The target is the FlgN protein from Eubacteriales.

Target sequence: MDKNYLEVMLQSLEKKNALLDKILEKSRQQEQDLNNPELSADDFNALVREKAGLIESLTRLDRGFQSVYNKIKAQLEYNRQQYKKEIAAMQHQIREIMDKSNAIQAQEARNKQLAQKKFSGIRDKVKQVRNSQKVVNQYYNNMMKVNYVDSQFLDSKK

Starting minibinder sequence: MEIIVKKTEVTVSKDVKYLFIVFDGGRYEVRKLTKDGEETVVYRGNNENLARLALVKKILNFLSED

The two are predicted to dock like this:
């Protein structure tokens, strides 16, 4: 009688991990390109567009996540021994997603610095790198926030 | 000053709850709430899906421990 929502959830997490691998690969390629004195503007701009497209794919994938999880939540809570392997697989996929999100943020910050150095005085190119970083950061933001506010959080009772 | 737009509570044991908090402007937090009333932020970010994954990860950790 069980719906195959658990399999749908795992497939969604695996697809997200694969997209994150592609984004990280493109972000690392962007670092190599920024260090290459022979980089063409066309090749650089193509890479920027590729990353934006991958983020759009992630955004679409994410729209269904909460609905699927809500459908399997009670099943996992009441039958966790039956689904022990699936729970472990989800834990693995989520850990990988979080690790890759941190790696992407760090790589994008490095790419920003390299672009500012490489394109000093060429504002449009630095802006293109910043816009690419903004798209990725808007998706993954603040895993590495410098000034984490640990005691200043607003309470819902307000 | 940030305004809480939505707050969802998930009880994982008699001693521990998790809060999913949405702020205006698109910021998200996951907090651990213990029996003695202590709230600790365990995730903060601007990506709703990553925040929900952080919450799901905490729930799955409790399910796998029991």
């Amino acid at each position: 009688m069980d719906k195959n929502y658990l399999e749908v959830m795992l497939q969604s997490l695996e697809k997200k991990n694969a997209l994150l691998d592609k984004i990280l690969e493109k972000s690392r390629q962007q670092e190599q390109d920024l260090n290459n004195p022979e980089l063409s503007a066309d090749d650089f701009n193509a890479l920027v567009r590729e990353k934006a497209g991958l983020i759009e794919s992630l955004t679409r994938l994410d729209r269904g996540f909460q609905s699927v999880y809500n459908k399997i939540k009670a099943q996992l809570e009441y039958n966790r021994q039956q689904y022990k392997k699936e729970i472990a697989a989800m834990q693995h996929q989520i850990r990988e997603i979080m690790d890759k999100s941190n790696a992407i943020q760090a790589q994008e910050a490095r790419n920003k610095q390299l672009a500012q150095k490489k394109f000093s005085g060429i504002r449009d190119k630095v802006k293109q790198v910043r816009n690419s970083q903004k798209v990725v950061n808007q998706y993954y933001n603040n895993m590495m926030k410098v000034n984490y506010v640990d005691s200043q959080f607003l309470d819902s009772k307000k | 000053m940030e305004i809480i737009v939505k707050k969802t509570e998930v009880t994982v044991s008699k001693d521990v709850k998790y809060l999913f908090i949405v702020f205006d402007g698109g910021r998200y937090e996951v907090r651990k709430l213990t029996k003695d009333g202590e709230e600790t932020v365990v995730y903060r970010g601007n990506n709703e899906n990553l925040a929900r994954l952080a919450l799901v990860k905490k729930i799955l950790n409790f399910l796998s421990e029991d």

Every structure and outcome here is a computed prediction, untested by experiment.

## Design 1

Is p.Leu53Phe in the binder a good idea or a bad idea for binding?

Prediction: A bad idea; modelled binding drops sharply. In the starting design, our incumbent, Leu53 sits on the binder's helix against target Phe65, Ile94 and Ile97. Phenylalanine is also hydrophobic, yet yields no reliable binding pose, suggesting that hydrophobicity alone does not satisfy this patch.

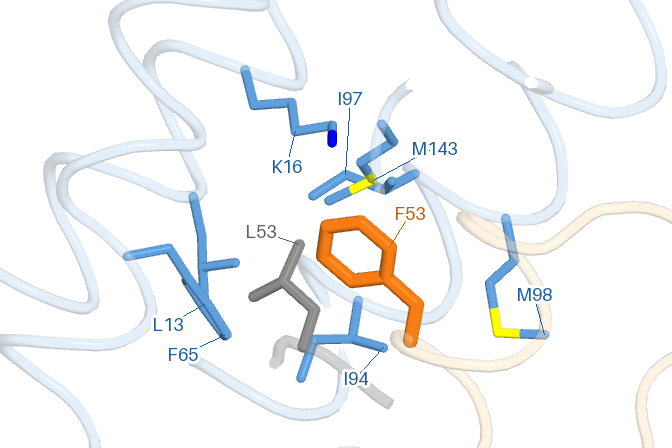
Binder p.Leu53Phe, old side chain gray and new orange, with target residues including Phe65, Ile94 and Ile97 in blue. Each close-up shows one of several predicted models, with close polar atoms joined by dashes; a bond that most other predictions lack is treated as absent in the text.

## Design 2

Does p.Ser64Gly improve affinity for the target?

Prediction: No, expected affinity falls steeply. Binder Ser64, near the helix's end, hydrogen-bonds to target Gln91. Glycine removes the hydroxyl and tends to loosen helices, either of which could explain why no convincing complex emerges.

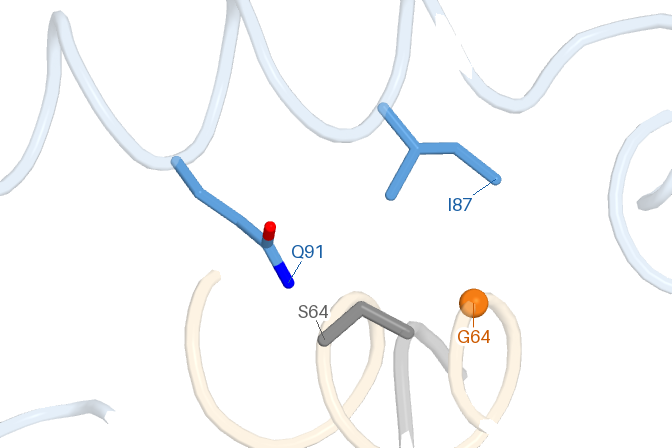
Binder p.Ser64Gly beside target Ile87 and Gln91.

## Design 3

Would p.Leu50His help or hurt the interaction?

Prediction: It would hurt, badly. Binder Leu50, early in the helix, rests against target Tyr140. With histidine, the binder's placement becomes uncertain; a polar ring may be a poor substitute for leucine's branched hydrocarbon.

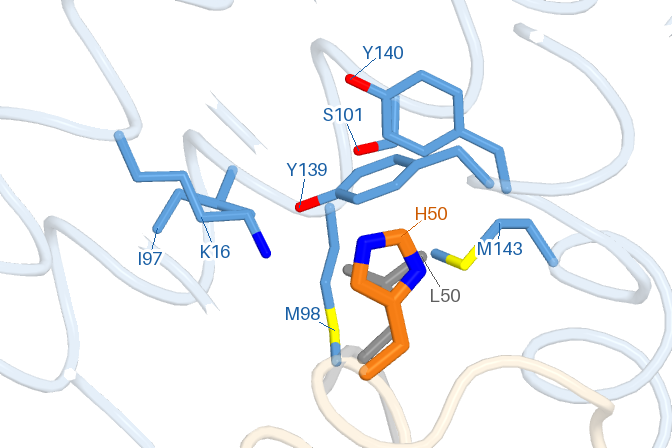
Binder p.Leu50His near target Met98, Ser101 and Tyr140.

## Design 4

What is the binding outcome of p.Tyr43Arg + p.Asn46Phe?

Prediction: A large computed reduction. Binder Tyr43, on the fourth strand, has no consistent target partner, while loop residue Asn46 touches target Asn141. The variant has no dependable pose, and the effects of the new charge and the bulkier loop cannot be separated.

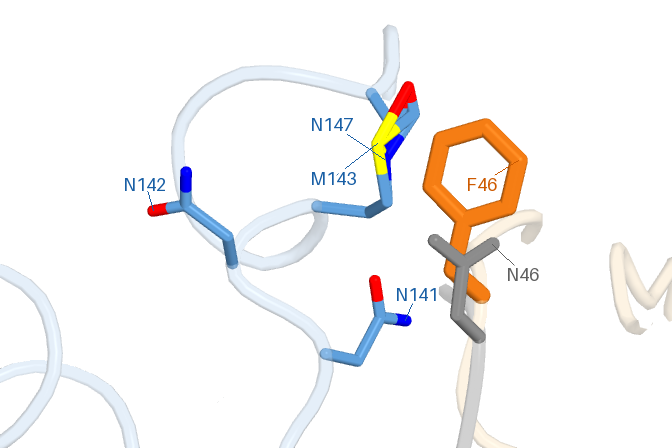
Binder p.Asn46Phe with target Asn141, Asn142 and Met143.

## Design 5

Does p.Leu50Phe make the binder less effective?

Prediction: Yes, it is expected to bind far less well. The incumbent's contact between Leu50 and target Tyr140 might seem to invite aromatic stacking, but phenylalanine leaves the complex poorly defined. Side-chain shape probably matters here.

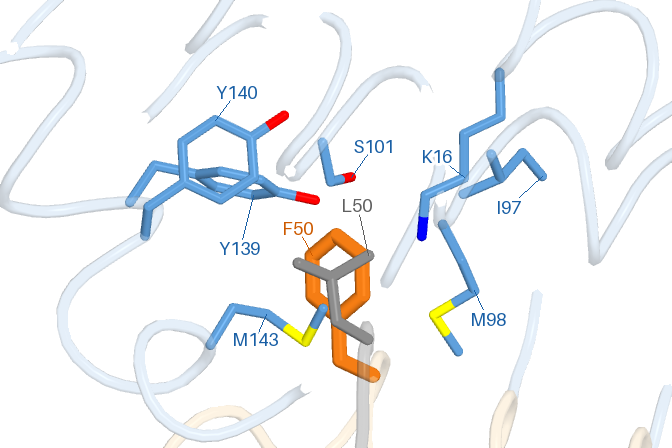
Binder p.Leu50Phe near target Met98, Tyr140 and Met143.

## Design 6

Should p.Leu50Lys go into an affinity-maturation round?

Prediction: No; it seems to undermine modelled binding severely. Lysine puts a charge where binder Leu50 meets target Tyr140, and no credible pose results. The cost of burying that charge is a plausible reason.

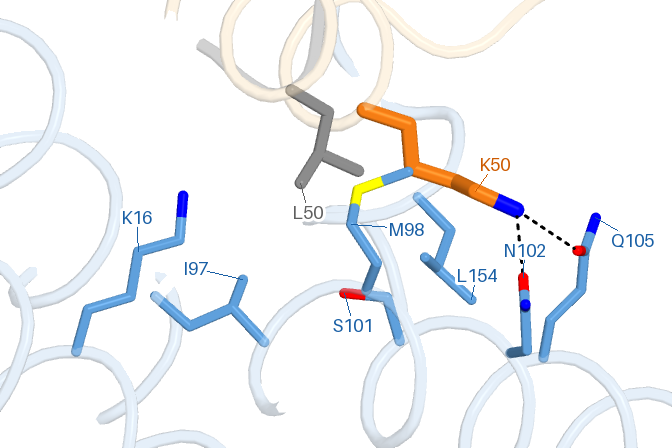
Binder p.Leu50Lys with target Lys16, Ile97 and Met98.

## Design 7

Is p.Asn46Ser a good move or a bad one?

Prediction: Neither, really; computed binding holds steady. Binder Asn46 leans on target Asn141, and serine keeps that contact while adding a hydrogen bond in a shifted pose. A small polar residue appears acceptable in this loop, but the incumbent stays.

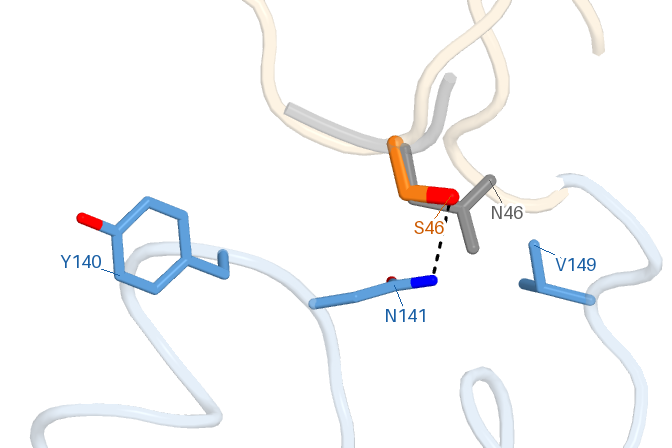
Binder p.Asn46Ser near target Tyr140 and Asn141, with the old binder overlaid on the new pose.

## Design 8

Can p.Gly45Val + p.Leu50Tyr raise affinity?

Prediction: No, predicted affinity drops. Binder position 45, on the fourth strand, makes no lasting target contact before or after. Tyr50 meets target Met98 and Met143 instead of Tyr140, the pose moves, and binder Leu53 loses target Ile94 and Ile97. The larger ring may displace the helix, though the valine could contribute.

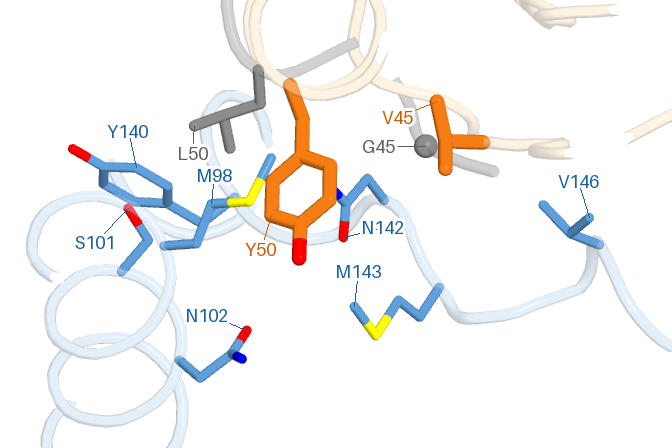
Binder p.Gly45Val + p.Leu50Tyr with target Met98, Tyr140 and Met143.

## Design 9

Would p.Tyr43His + p.Leu60Met help or hurt?

Prediction: The pair would hurt greatly. Binder Tyr43 has no regular target contact, whereas Leu60 nestles against target Ile87, Met90 and Gln91. The variant cannot be placed with confidence. Flexible methionine may fit that patch less well, but the histidine is not ruled out.

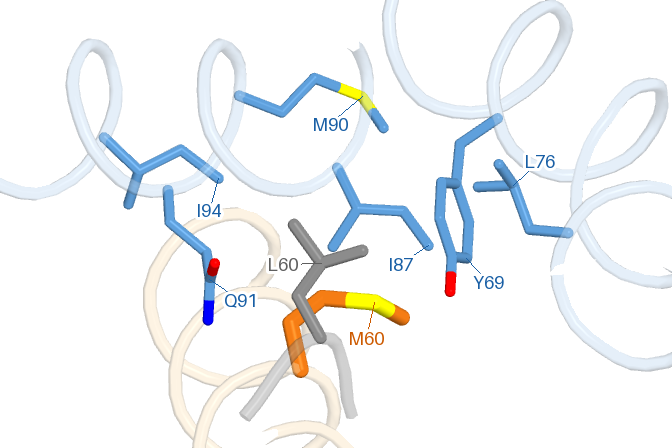
Binder p.Leu60Met overlaid on the earlier pose, near target Ile87, Met90 and Gln91.

## Design 10

What happens to binding with p.Arg27Asp + p.Leu50Ala?

Prediction: A steep modelled decline, with no trustworthy pose. Alanine removes most of the binder side chain that touches target Tyr140. Lost packing is a reasonable suspect, although the design also reverses a charge at binder position 27, a third-strand site without a steady target partner.

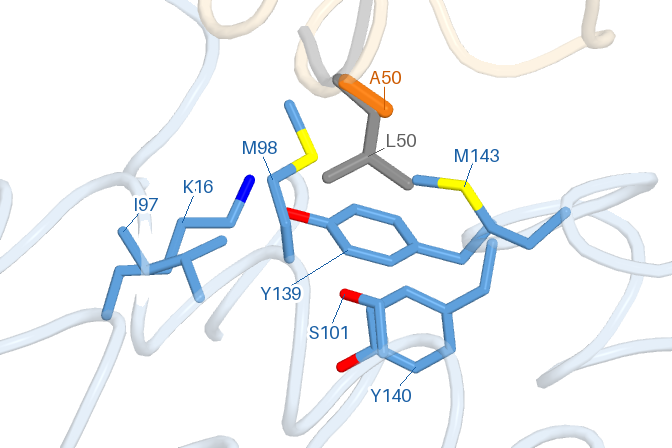
Binder p.Leu50Ala superimposed on the earlier pose, near target Met98 and Tyr140.

## Design 11

Does p.Glu2Leu + p.Asn61Arg render the binder less effective?

Prediction: No; it is expected to be about equally effective. Binder loop position 2 has no stable target contact in either form. On the helix, Asn61 hydrogen-bonds to target Gln91, which arginine only grazes in an altered pose. The contacts do not explain why losing that bond costs so little. The incumbent stands.

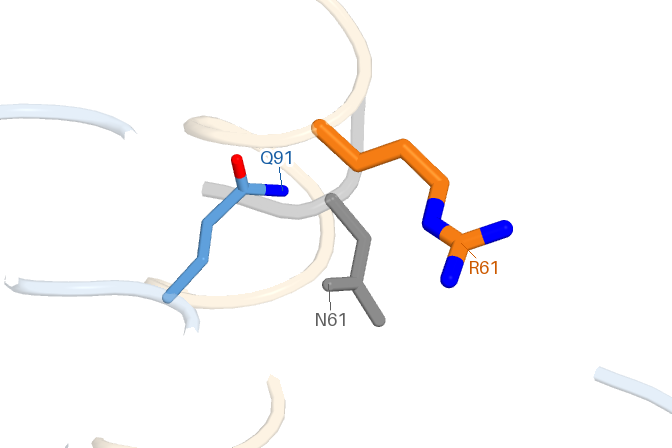
Binder p.Asn61Arg beside target Gln91.

## Design 12

Does p.Glu2Gln + p.Tyr43Thr belong in affinity maturation?

Prediction: No; it appears to weaken computed binding. Neither binder position consistently touches the target, before or after. The pose changes and binder Lys57 gains contact with target Met98, so the contacts leave the decline unexplained.

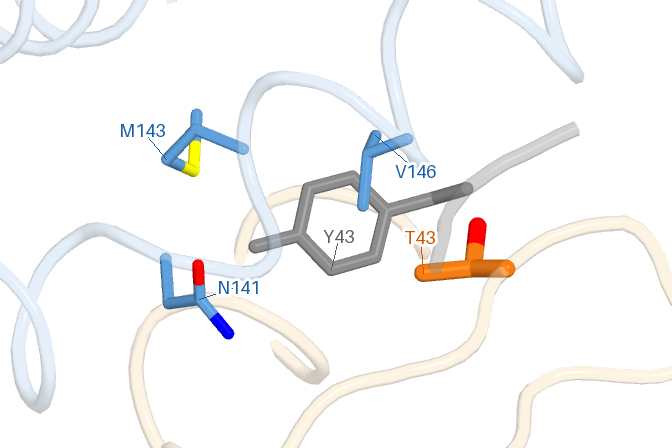
Binder p.Tyr43Thr with target Asn141, Met143 and Val146.

## Design 13

Is p.Asn61Asp a good idea or a bad one?

Prediction: A good idea; predicted affinity rises, and this becomes the incumbent. Aspartate keeps asparagine's hydrogen bond to target Gln91 and also touches target Lys157. As the pose adjusts, binder Tyr43 and Ala54 meet target Phe153, while binder Lys57 comes close to the similarly charged target Arg95. An acid of asparagine's size plausibly suits this positive neighborhood.

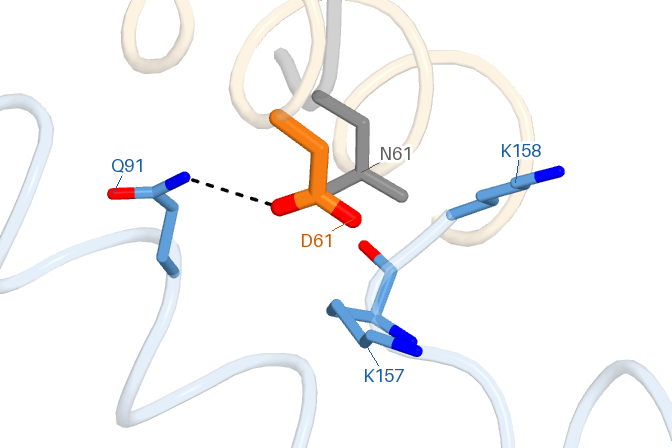
Binder p.Asn61Asp with target Gln91, Lys157 and Lys158.

## Design 14

Does adding p.Arg52Asn + p.Leu60Gln improve the incumbent's affinity?

Prediction: No, modelled affinity plunges, and no reliable complex remains. Binder Arg52 hydrogen-bonds to target Gln66, and Leu60 lies against target Leu76, Ile87, Met90 and Gln91. Asparagine may be too short for the first role and glutamine too polar for the second; either could be responsible.

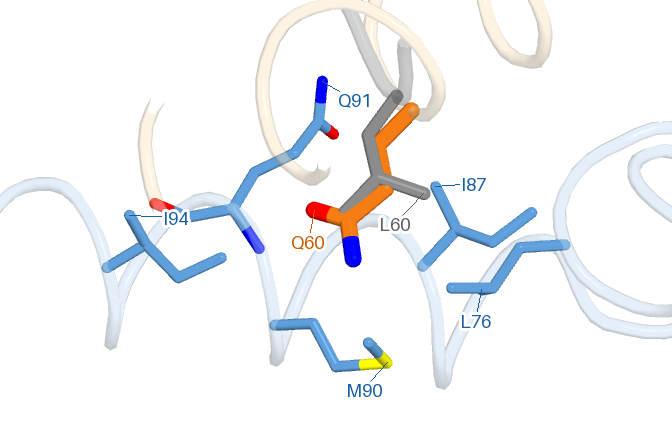
Binder p.Leu60Gln overlaid on the earlier pose, among target Leu76, Ile87 and Met90.

## Design 15

Would p.Asp61Tyr + p.Leu63Lys help or harm the interaction?

Prediction: It would do considerable harm. Binder Tyr61 still touches target Lys157 but lacks aspartate's hydrogen bond to Gln91. Binder Leu63 contacts target Leu76 and Arg80; lysine loses the former and brings a positive charge beside the latter. The binder shifts, its Asn49 reaching target Phe65 while its Tyr43 and Ala54 leave target Phe153. Repulsion and lost contacts may both contribute.

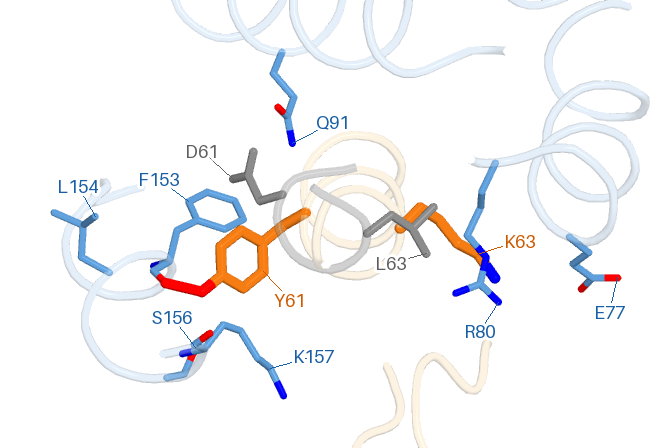
Binder p.Asp61Tyr + p.Leu63Lys with target Arg80, Gln91 and Lys157.

## Design 16

What does p.Val56Thr + p.Lys57Leu do to binding?

Prediction: It brings a computed improvement, and both substitutions join Asp61 in the incumbent. Binder Leu57 keeps lysine's contact with target Ile94 and also lies against Gln91 and Arg95, without the like-charge pairing. Binder Thr56 retains valine's contact with target Tyr69 but loses Ile94.

In the shifted pose, binder Asp61 forms a salt bridge with target Arg95, and binder Leu50 reaches target Ser101. Binder Arg52 gives up its hydrogen bond to target Gln66, and binder Lys58 leaves target Phe153. Relief of repulsion is an appealing explanation, but neither substitution is tested alone.

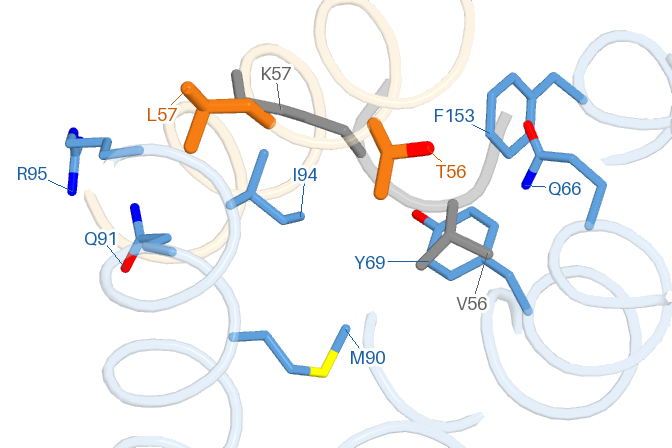
Binder p.Val56Thr + p.Lys57Leu with target Tyr69, Ile94 and Arg95.

## Design 17

Does p.Asn47Lys leave the binder less effective?

Prediction: Yes, expected binding is much weaker. In the incumbent, loop residue Asn47 has no persistent target contact, yet lysine leaves the binder without a convincing pose. The contacts offer no explanation.

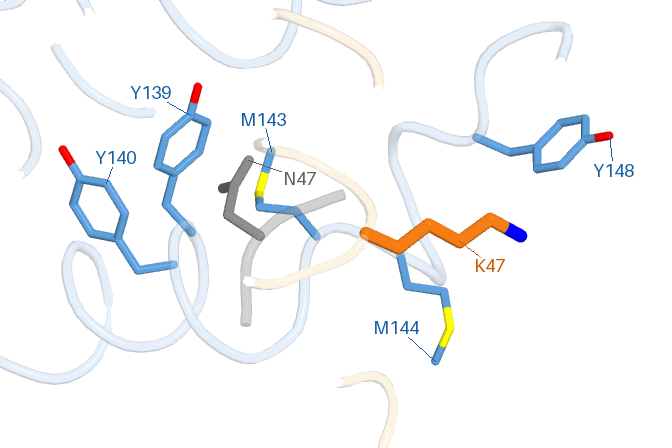
Binder p.Asn47Lys superimposed on the earlier pose, near target Tyr139, Tyr140 and Met143.

## Design 18

Should p.Asn46Ser + p.Leu53Tyr enter an affinity-maturation round?

Prediction: Optional; modelled binding seems unaffected, and the incumbent stays. Binder Ser46 brushes target Asp150 and Ser151, where asparagine has no steady partner. Binder Tyr53 keeps leucine's contacts with target Lys16, Phe65, Ile94 and Ile97 and adds hydrogen bonds to Lys16 and Asp62. Binder Thr56 gains target Phe65, while binder Arg52 loses target Gln66.

The hydroxyl may explain why tyrosine is tolerated where phenylalanine is not, though the two binders also differ elsewhere.

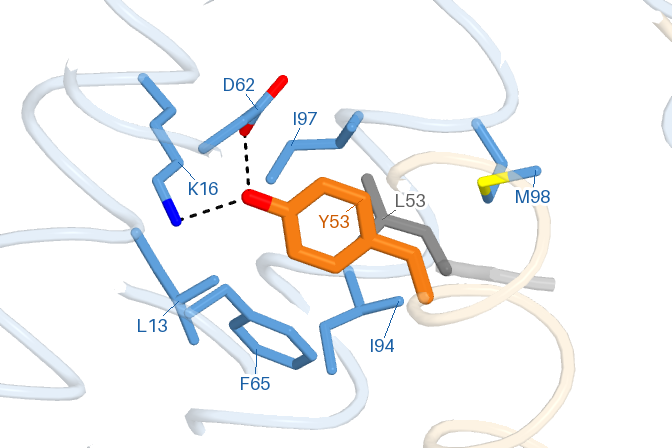
Binder p.Leu53Tyr with target Lys16, Asp62, Phe65 and Ile94.

## What the predictions favor

The best overall is design 16, carrying p.Val56Thr + p.Lys57Leu + p.Asn61Asp. It is predicted to bind far better than the starting design, with a confidently modelled interface.

Final sequence: MEIIVKKTEVTVSKDVKYLFIVFDGGRYEVRKLTKDGEETVVYRGNNENLARLALTLKILDFLSED

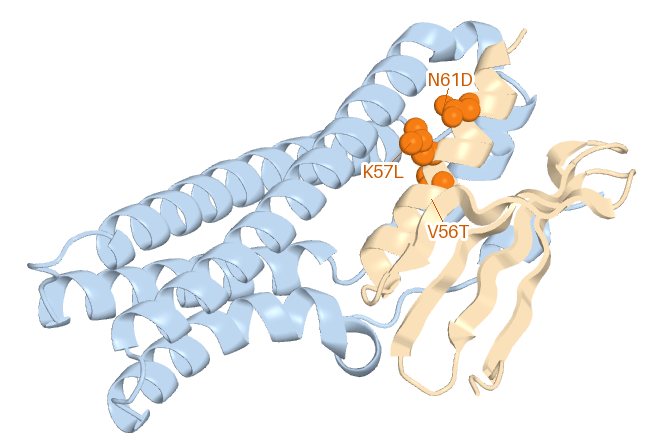
The final complex, with the target pale blue, the binder pale orange and side chains that differ from the start as orange spheres.

The predictions favor a helix that presents a row of leucines to the target's helices. Binder Leu50 meets target Met98 and Ser101; Leu53 meets target Lys16, Phe65, Ile94 and Ile97; Leu57 meets target Gln91, Ile94 and Arg95; Leu60 meets target Ile87, Met90 and Gln91; and Leu63 meets target Leu76 and Glu77. Tyrosine appears to be an acceptable alternative at binder position 53.

Around that row, they favor polar partners: aspartate at binder position 61 for target Gln91 and Arg95, and serine at 64, also for Gln91. Binder Asn49, Arg52 and Thr56 rest on target Asp62, Gln66 and Tyr69, respectively, and the backbone of binder Asp66 hydrogen-bonds to target Gln81.

In the binder, the predictions argue against replacing Leu50, and against lysine at 47, phenylalanine at 53 or glycine at 64. More tentatively, because the evidence comes from paired substitutions, they favor keeping Leu60 and avoiding positive charges at 57 and 63, which face target Arg95 and Arg80.